# Sequence changes in a minibinder against Paenibacillus UreF

The target is the urease accessory protein UreF from Paenibacillus, and the sequence shown may be one domain of it.

Target sequence: MQTSSTIKLLRYAQLLDSALPIGGFSHSSGLETYTAEGVIRTSEELASFIRSQLTGSLTRLDGLAMKGVYEAAANNNPAGIAFYDKRLFAQRSPRELRESSHKMGKRLVKLARSIYSDLELDLLDISVSDYGALCCLPTVHAYIAFQLEIGLDEAVTGHLYTAVTGYVNSALRLMPIGQTEAQRLIQELILDIEAAWNTVKDTDPMGMSSYSFAQEIYAMRHETLPARLFMS

Starting minibinder, 86 residues: SLKKIYKKIGKRLKLLYEFVEDLPPKLQRDFRRAFAMAEPKISQATEDENRFNFFKILMTKILNKLIEAQPEYKEEIEETKKILNQ

Structures and outcomes alike were computed here; no affinity was measured.

Trial 1. The first set of replacements was R32G/A45L/F54V/K61E. In the parent sequence, Arg32 on helix 2 hydrogen-bonded to the backbone of the target's Leu225 and packed against Ala227. Ala45, in the loop, lay against the target's Tyr211. Phe54 on helix 3 packed among Tyr34, Val39, Ile40, Ser48 and Phe49, and Lys61 formed a salt bridge with Glu45. The model suggested that the set left affinity for the target much lower than before, so the parent sequence stayed. No reliable docked arrangement came out, so there were no new contacts to read. Glu61 would have faced the target's Glu45 with a matching negative charge, which may have hurt, but four edits came together and none can be singled out.

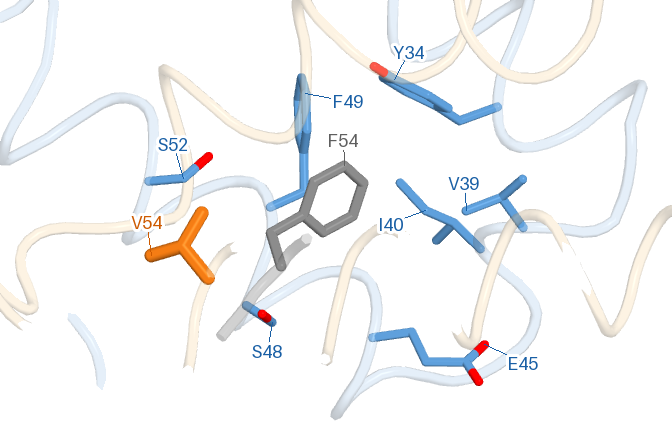
Close-up of F54V laid onto the earlier design's pose, near target residues Tyr34, Val39, Ile40 and Phe49, with the old side chain gray, the new one orange and the target blue. Throughout, dashed lines are the polar contacts of just the one model drawn; the discussion ignores those that don't recur across predictions.

Trial 2. Next came a single replacement, N50H, on helix 3. Asn50 hydrogen-bonded to the backbone of the target's Arg51 and to Thr55, and packed against Arg51 and Ser52. With N50H, the binder was predicted to be a much poorer one than the parent sequence, which was kept. The model did not settle on a complex it could trust. The likely reason is size: His is bulkier than the Asn that made these contacts.

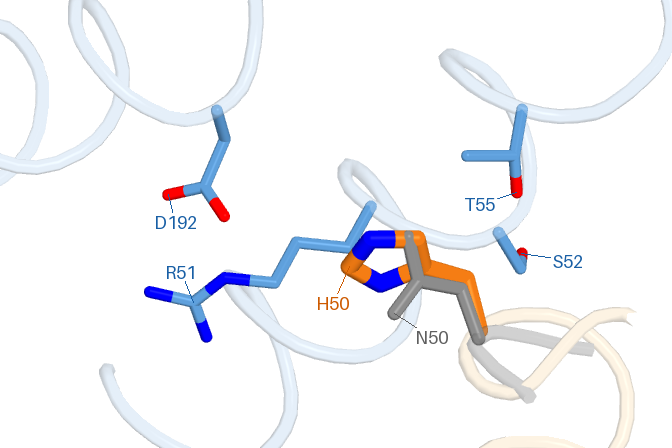
Close-up of N50H laid onto the earlier design's pose, near target residues Arg51, Ser52, Thr55 and Asp192.

Trial 3. The replacements were I42G/D48E/N53Y/L58I. Ile42 on helix 2 had no lasting contact with the target. Asp48 in the loop hydrogen-bonded to the target's Thr55, Asn53 on helix 3 only grazed Ser48, and Leu58, also on helix 3, packed against Val39. Predicted affinity class for the set: badly compromised, and the parent sequence stayed. Again the binder could not be placed with confidence. Gly42 took away a whole side chain and Tyr53 added a large one, and either might have hurt, but the trial cannot separate them.

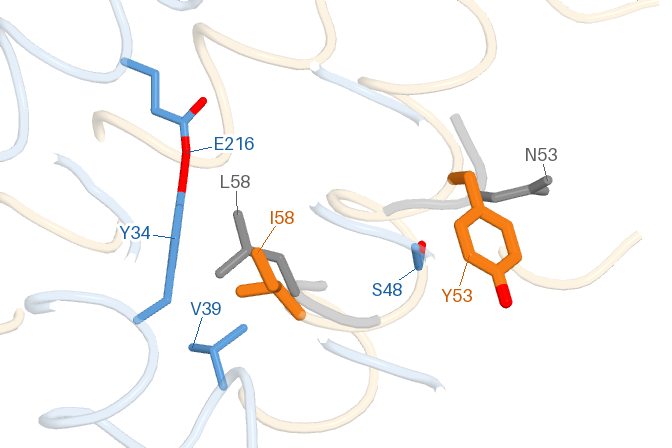
Close-up of L58I and N53Y laid onto the earlier design's pose, near target residues Tyr34, Val39, Ser48 and Glu216.

Trial 4. The replacement was Y17K, on helix 1. Tyr17 packed against the target's Ala227, Phe230 and Met231. The variant was predicted to be a much stronger hit than the parent sequence, so Y17K was carried forward. Lys17 itself made no steady contact. The whole pose shifted instead: the binder's Phe31 now packed on Leu229, Ala34 on Phe230, and Lys41 hydrogen-bonded to Tyr34, while Arg32 and Phe35 lost their packing. The gain therefore probably came from the new placement rather than from any contact by Lys17, though the contacts do not prove it.

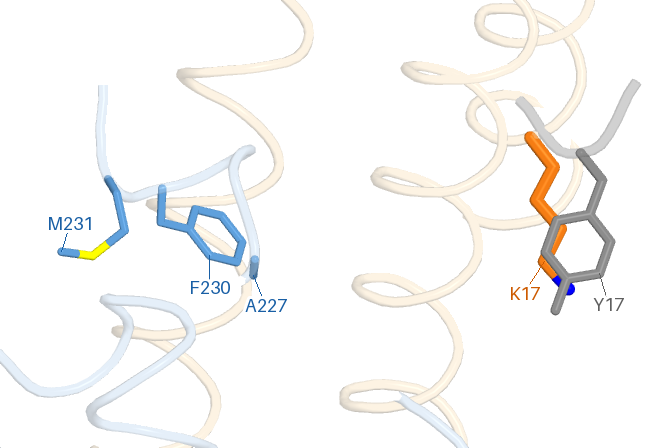
Close-up of Y17K, near target residues Ala227, Phe230 and Met231.

Trial 5. The replacement was T46P, in the loop between helices 2 and 3. Thr46 touched the target's Tyr211 only lightly. For this variant, the interface with the target was predicted to bind much worse, and the parent sequence stayed. No dependable pose was found. So slight a contact hardly explains the drop; proline's stiff backbone may have disturbed the loop.

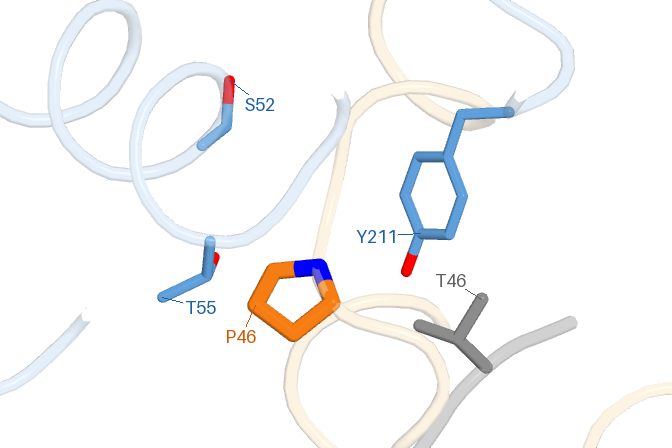
Close-up of T46P laid onto the earlier design's pose, near target residues Ser52, Thr55 and Tyr211.

Trial 6. The replacement was I57H, on helix 3, where Ile57 packed against the target's Glu45. The model suggested that I57H left affinity for the target far lower than before, and it was not kept. The docked position was too uncertain to read. His is more polar than Ile, and that may not have suited a spot filled by a greasy side chain.

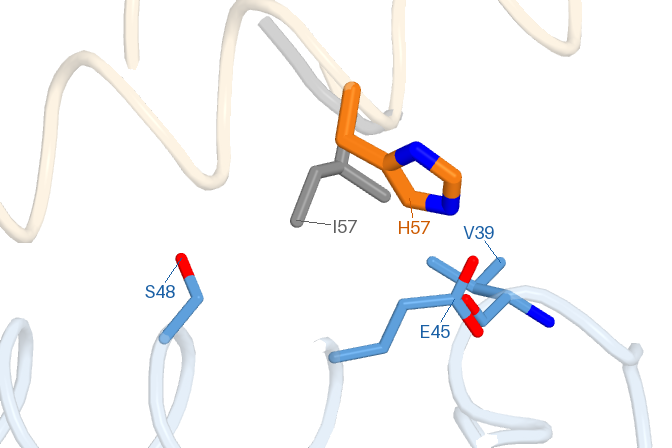
Close-up of I57H laid onto the earlier design's pose, near target residues Val39, Glu45 and Ser48.

Trial 7. The replacement was K26F, on helix 2. Lys26 had no steady contact with the target. With Phe there, the binder was predicted to be a much poorer one than the parent sequence, which stayed. No trustworthy pose emerged, and since the old residue touched nothing consistently, the contacts do not explain the result.

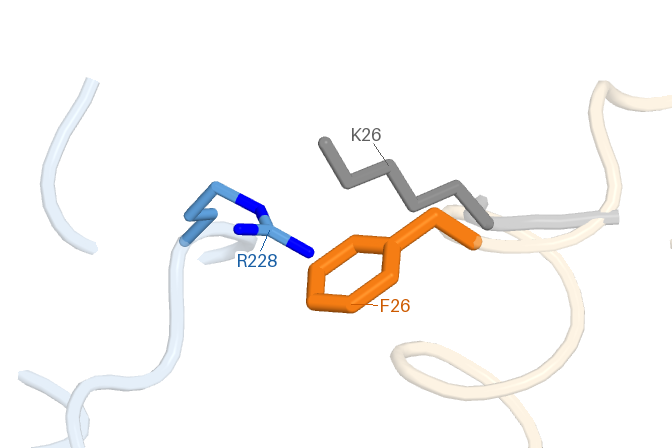
Close-up of K26F laid onto the earlier design's pose, near target residue Arg228.

Trial 8. The replacement was R51H, on helix 3. The binder's Arg51 packed against the target's Ser52 and Tyr211. Predicted affinity class for R51H: essentially unaltered, so the parent sequence was kept. His51 still packed on Ser52 and Tyr211, reached Gly56, and hydrogen-bonded to the backbone of Ser52. Phe54, meanwhile, lost its packing on Val39. Those gains and that loss may roughly have balanced.

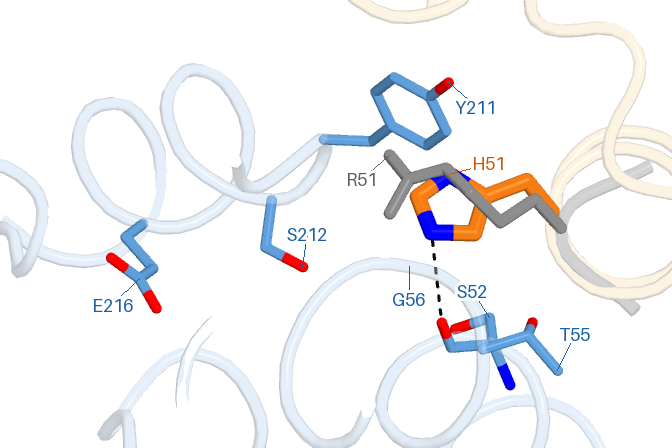
Close-up of R51H, near target residues Ser52, Thr55, Gly56 and Tyr211.

Trial 9. The replacement was N50Y, at the position seen in trial 2. Asn50 still hydrogen-bonded to the backbone of the target's Arg51 and packed on Arg51 and Thr55. The variant was predicted to be a much weaker hit than the parent sequence, and it was dropped. Tyr50 kept the packing and gained a hydrogen bond to Asp192, but lost the one to the Arg51 backbone. Tyr, like His, is bulkier than Asn, so size is again a likely reason.

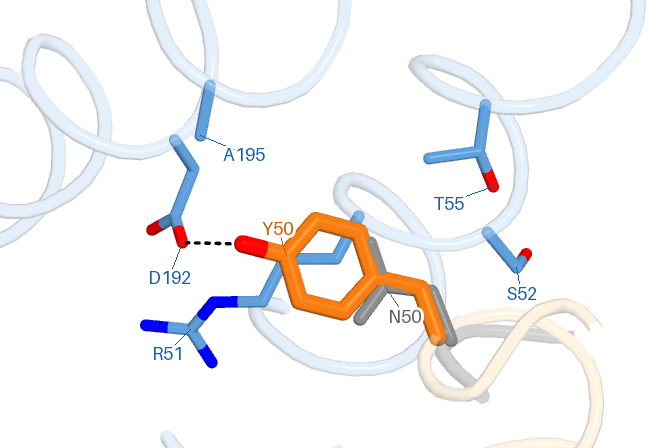
Close-up of N50Y, near target residues Arg51, Ser52, Thr55 and Asp192.

Trial 10. The replacements were F31Y/R33Q/K41H/F54Y. On helix 2, Phe31 packed on the target's Leu229, Arg33 formed a salt bridge with Glu37, and Lys41 hydrogen-bonded to Tyr34. Phe54 on helix 3 sat among Tyr34, Val39, Ile40, Ser48 and Phe49. For this set, the interface with the target was predicted to bind much worse, and the parent sequence stayed. The complex was not resolved with any confidence. Gln33 has no charge to pair with Glu37, a plausible cost, but the four edits cannot be told apart.

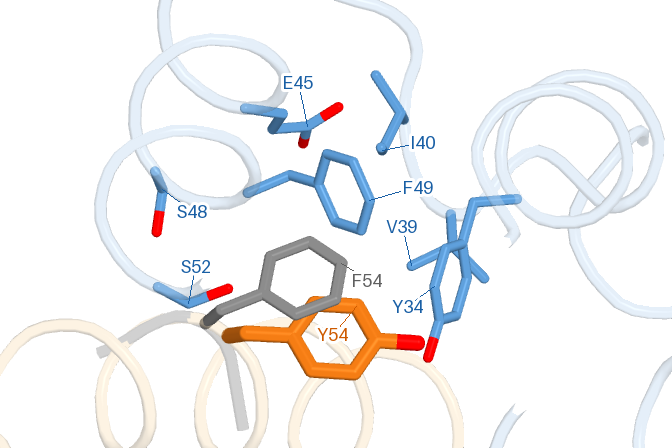
Close-up of F54Y laid onto the earlier design's pose, near target residues Tyr34, Val39, Ile40 and Phe49.

Trial 11. The replacement was R51Q, back at the position of trial 8, where Arg51 packed on the target's Ser52 and Tyr211. The model suggested that R51Q left affinity for the target higher than before, and it was carried forward alongside Y17K. Gln51 hydrogen-bonded to the backbone of Ser52 and packed on Gly56, while the binder's Gln44 now packed on Tyr211. His51 had made the same hydrogen bond without a predicted gain, so the contacts do not say why Gln did better.

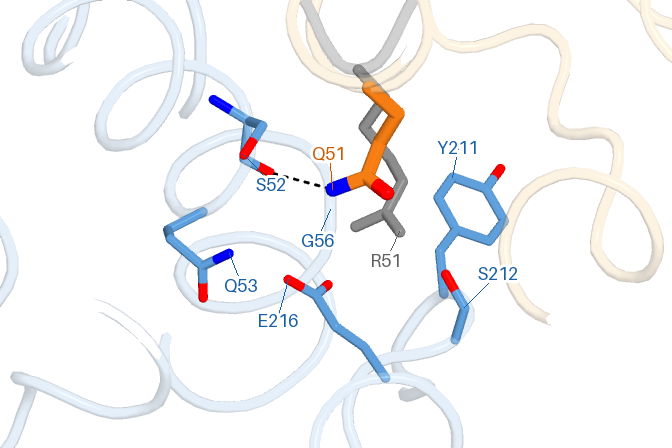
Close-up of R51Q, near target residues Ser52, Gln53, Gly56 and Tyr211.

Trial 12. The replacements were D30H/A34L/K65Y/K81R. On helix 2, Asp30 packed on the target's Leu229 and Ala34 on Phe230. Lys65 on helix 3 packed on Leu229 and Phe230 and hydrogen-bonded to Ser232, and Lys81 on helix 4 touched nothing steadily. With this set, the binder was predicted to be a better one than the parent sequence, and all four edits were carried forward. His30 now packed on Glu37 and hydrogen-bonded to both its side chain and its backbone. Tyr65 hydrogen-bonded to Arg41 and to the backbone of Gly38. Leu34 made only light contact, and Arg81 none. Removing the negative charge of Asp30 near Glu37 may have helped, but the credit belongs to the set.

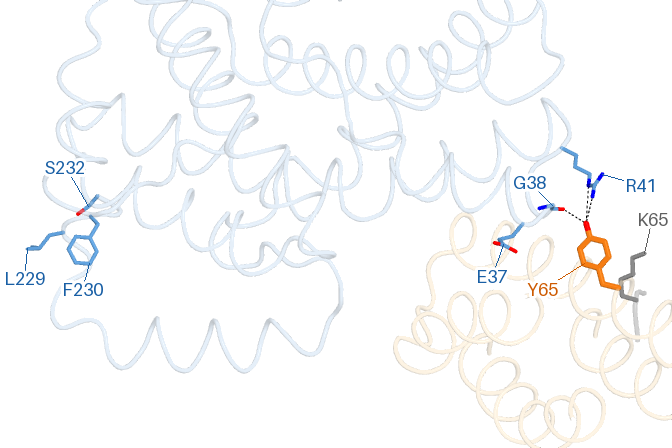
Close-up of K65Y, near target residues Glu37, Gly38, Arg41, Leu229 and Phe230.

Trial 13. The replacement was F54N, on helix 3. Phe54 packed against the target's Tyr34, Ile40, Ser48 and Phe49. Predicted affinity class for F54N: severely compromised, and the parent sequence stayed. No firm pose was obtained. Asn is smaller and polar, so it probably could not replace the aromatic packing, and here the edit stood alone.

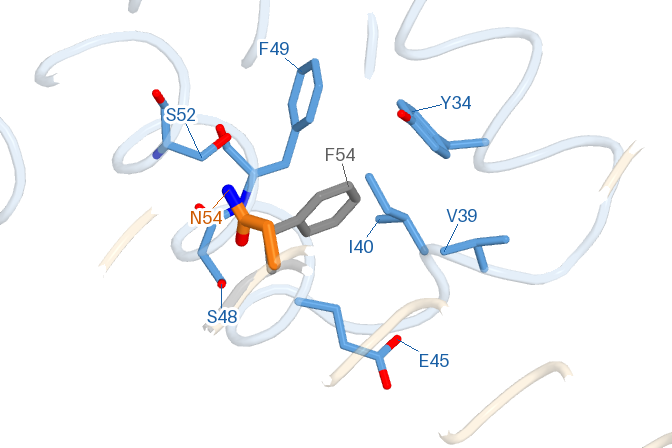
Close-up of F54N laid onto the earlier design's pose, near target residues Tyr34, Ile40, Ser48 and Phe49.

Trial 14. The replacements were K4E/A38V/E47D/Y65K. Lys4 on helix 1, Ala38 on helix 2 and Glu47 in the loop had no steady contacts; Tyr65 held its hydrogen bonds to the target's Arg41 and the Gly38 backbone. The variant was predicted to be a much weaker hit than the parent sequence, which was kept. Lys65 lost both bonds and left its positive charge near that of Arg41. That repulsion may have contributed, though the other three edits cannot be ruled out.

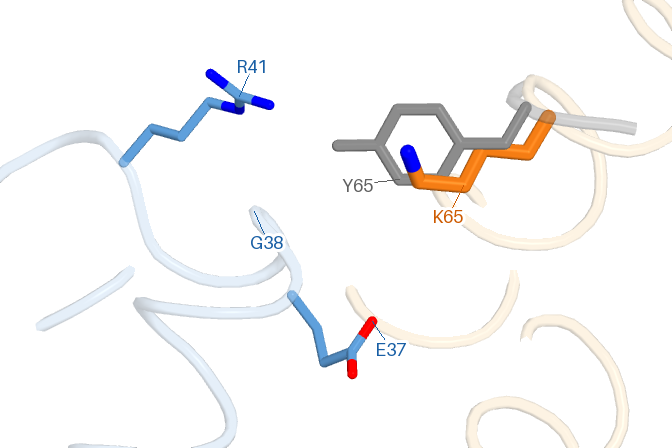
Close-up of Y65K, near target residues Glu37, Gly38 and Arg41.

Trial 15. The replacement was I57R, on helix 3, where Ile57 packed on the target's Glu45. For this variant, the interface with the target was predicted to bind much worse, and the parent sequence stayed. The model gave no pose worth reading. Arg carries a charge opposite to that of Glu45, yet this did not rescue it; as with His, a polar side chain probably suited the spot poorly.

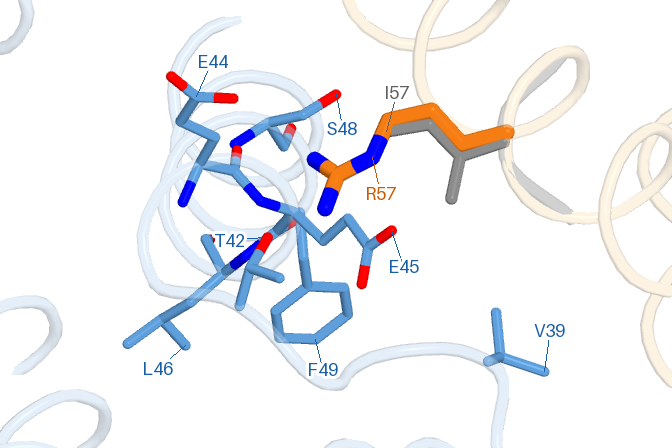
Close-up of I57R laid onto the earlier design's pose, near target residues Val39, Glu45, Ser48 and Phe49.

Trial 16. The replacement was Q44H, near the end of helix 2. Gln44 brushed the target's Ser210 and Tyr211. The model suggested that Q44H left affinity for the target about where it was, so the parent sequence stayed. His44 packed on Tyr211, but that firmer contact brought no clear predicted benefit.

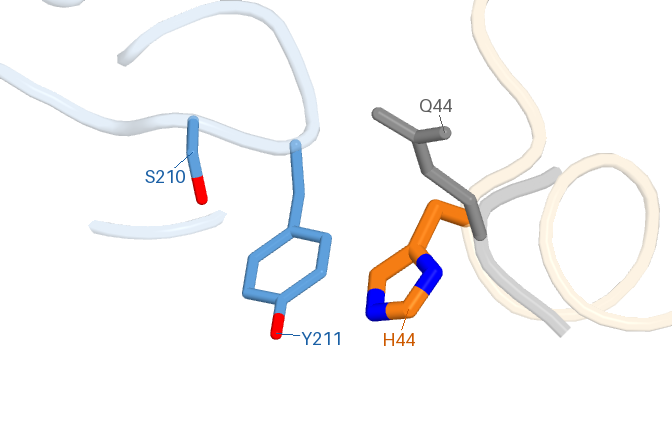
Close-up of Q44H, near target residues Ser210 and Tyr211.

The overall best was therefore the parent sequence as it stood after trial 12, carrying Y17K/D30H/A34L/R51Q/K65Y/K81R and predicted to be far better than the start.

Final design: SLKKIYKKIGKRLKLLKEFVEDLPPKLQRHFRRLFAMAEPKISQATEDENQFNFFKILMTKILNYLIEAQPEYKEEIEETRKILNQ

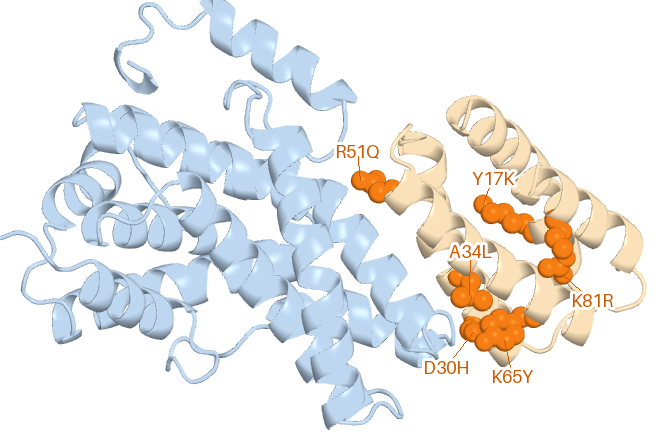
The whole final complex, with the target pale blue, the binder pale orange, and the side chains that differ from the start shown as orange spheres.

What did this target want from a binder? The predictions favored a helix 3 with Phe at 54, set among the target's Tyr34, Ile40, Ser48 and Phe49; Asn failed there alone, and Val and Tyr failed only within larger sets. They favored greasy Ile at 57, where His and Arg each did much worse, and compact Asn at 50, where His and Tyr did too. Position 51 was more forgiving: His matched Arg, and Gln was better. Position 44 took Gln or His equally well.

The target's Glu37 and Glu45 were met by Arg33 and Lys61, so positive charge looks sensible there, though both positions were changed only in mixed sets. His30 beside Glu37 and Tyr65 beside Gly38 and Arg41 came with a predicted gain, again as part of a set. Lys at 17 was favored even without a contact of its own. The predictions advise against Pro at 46 and Phe at 26, and, more tentatively, against placing like charges opposite the target's Glu45 or Arg41.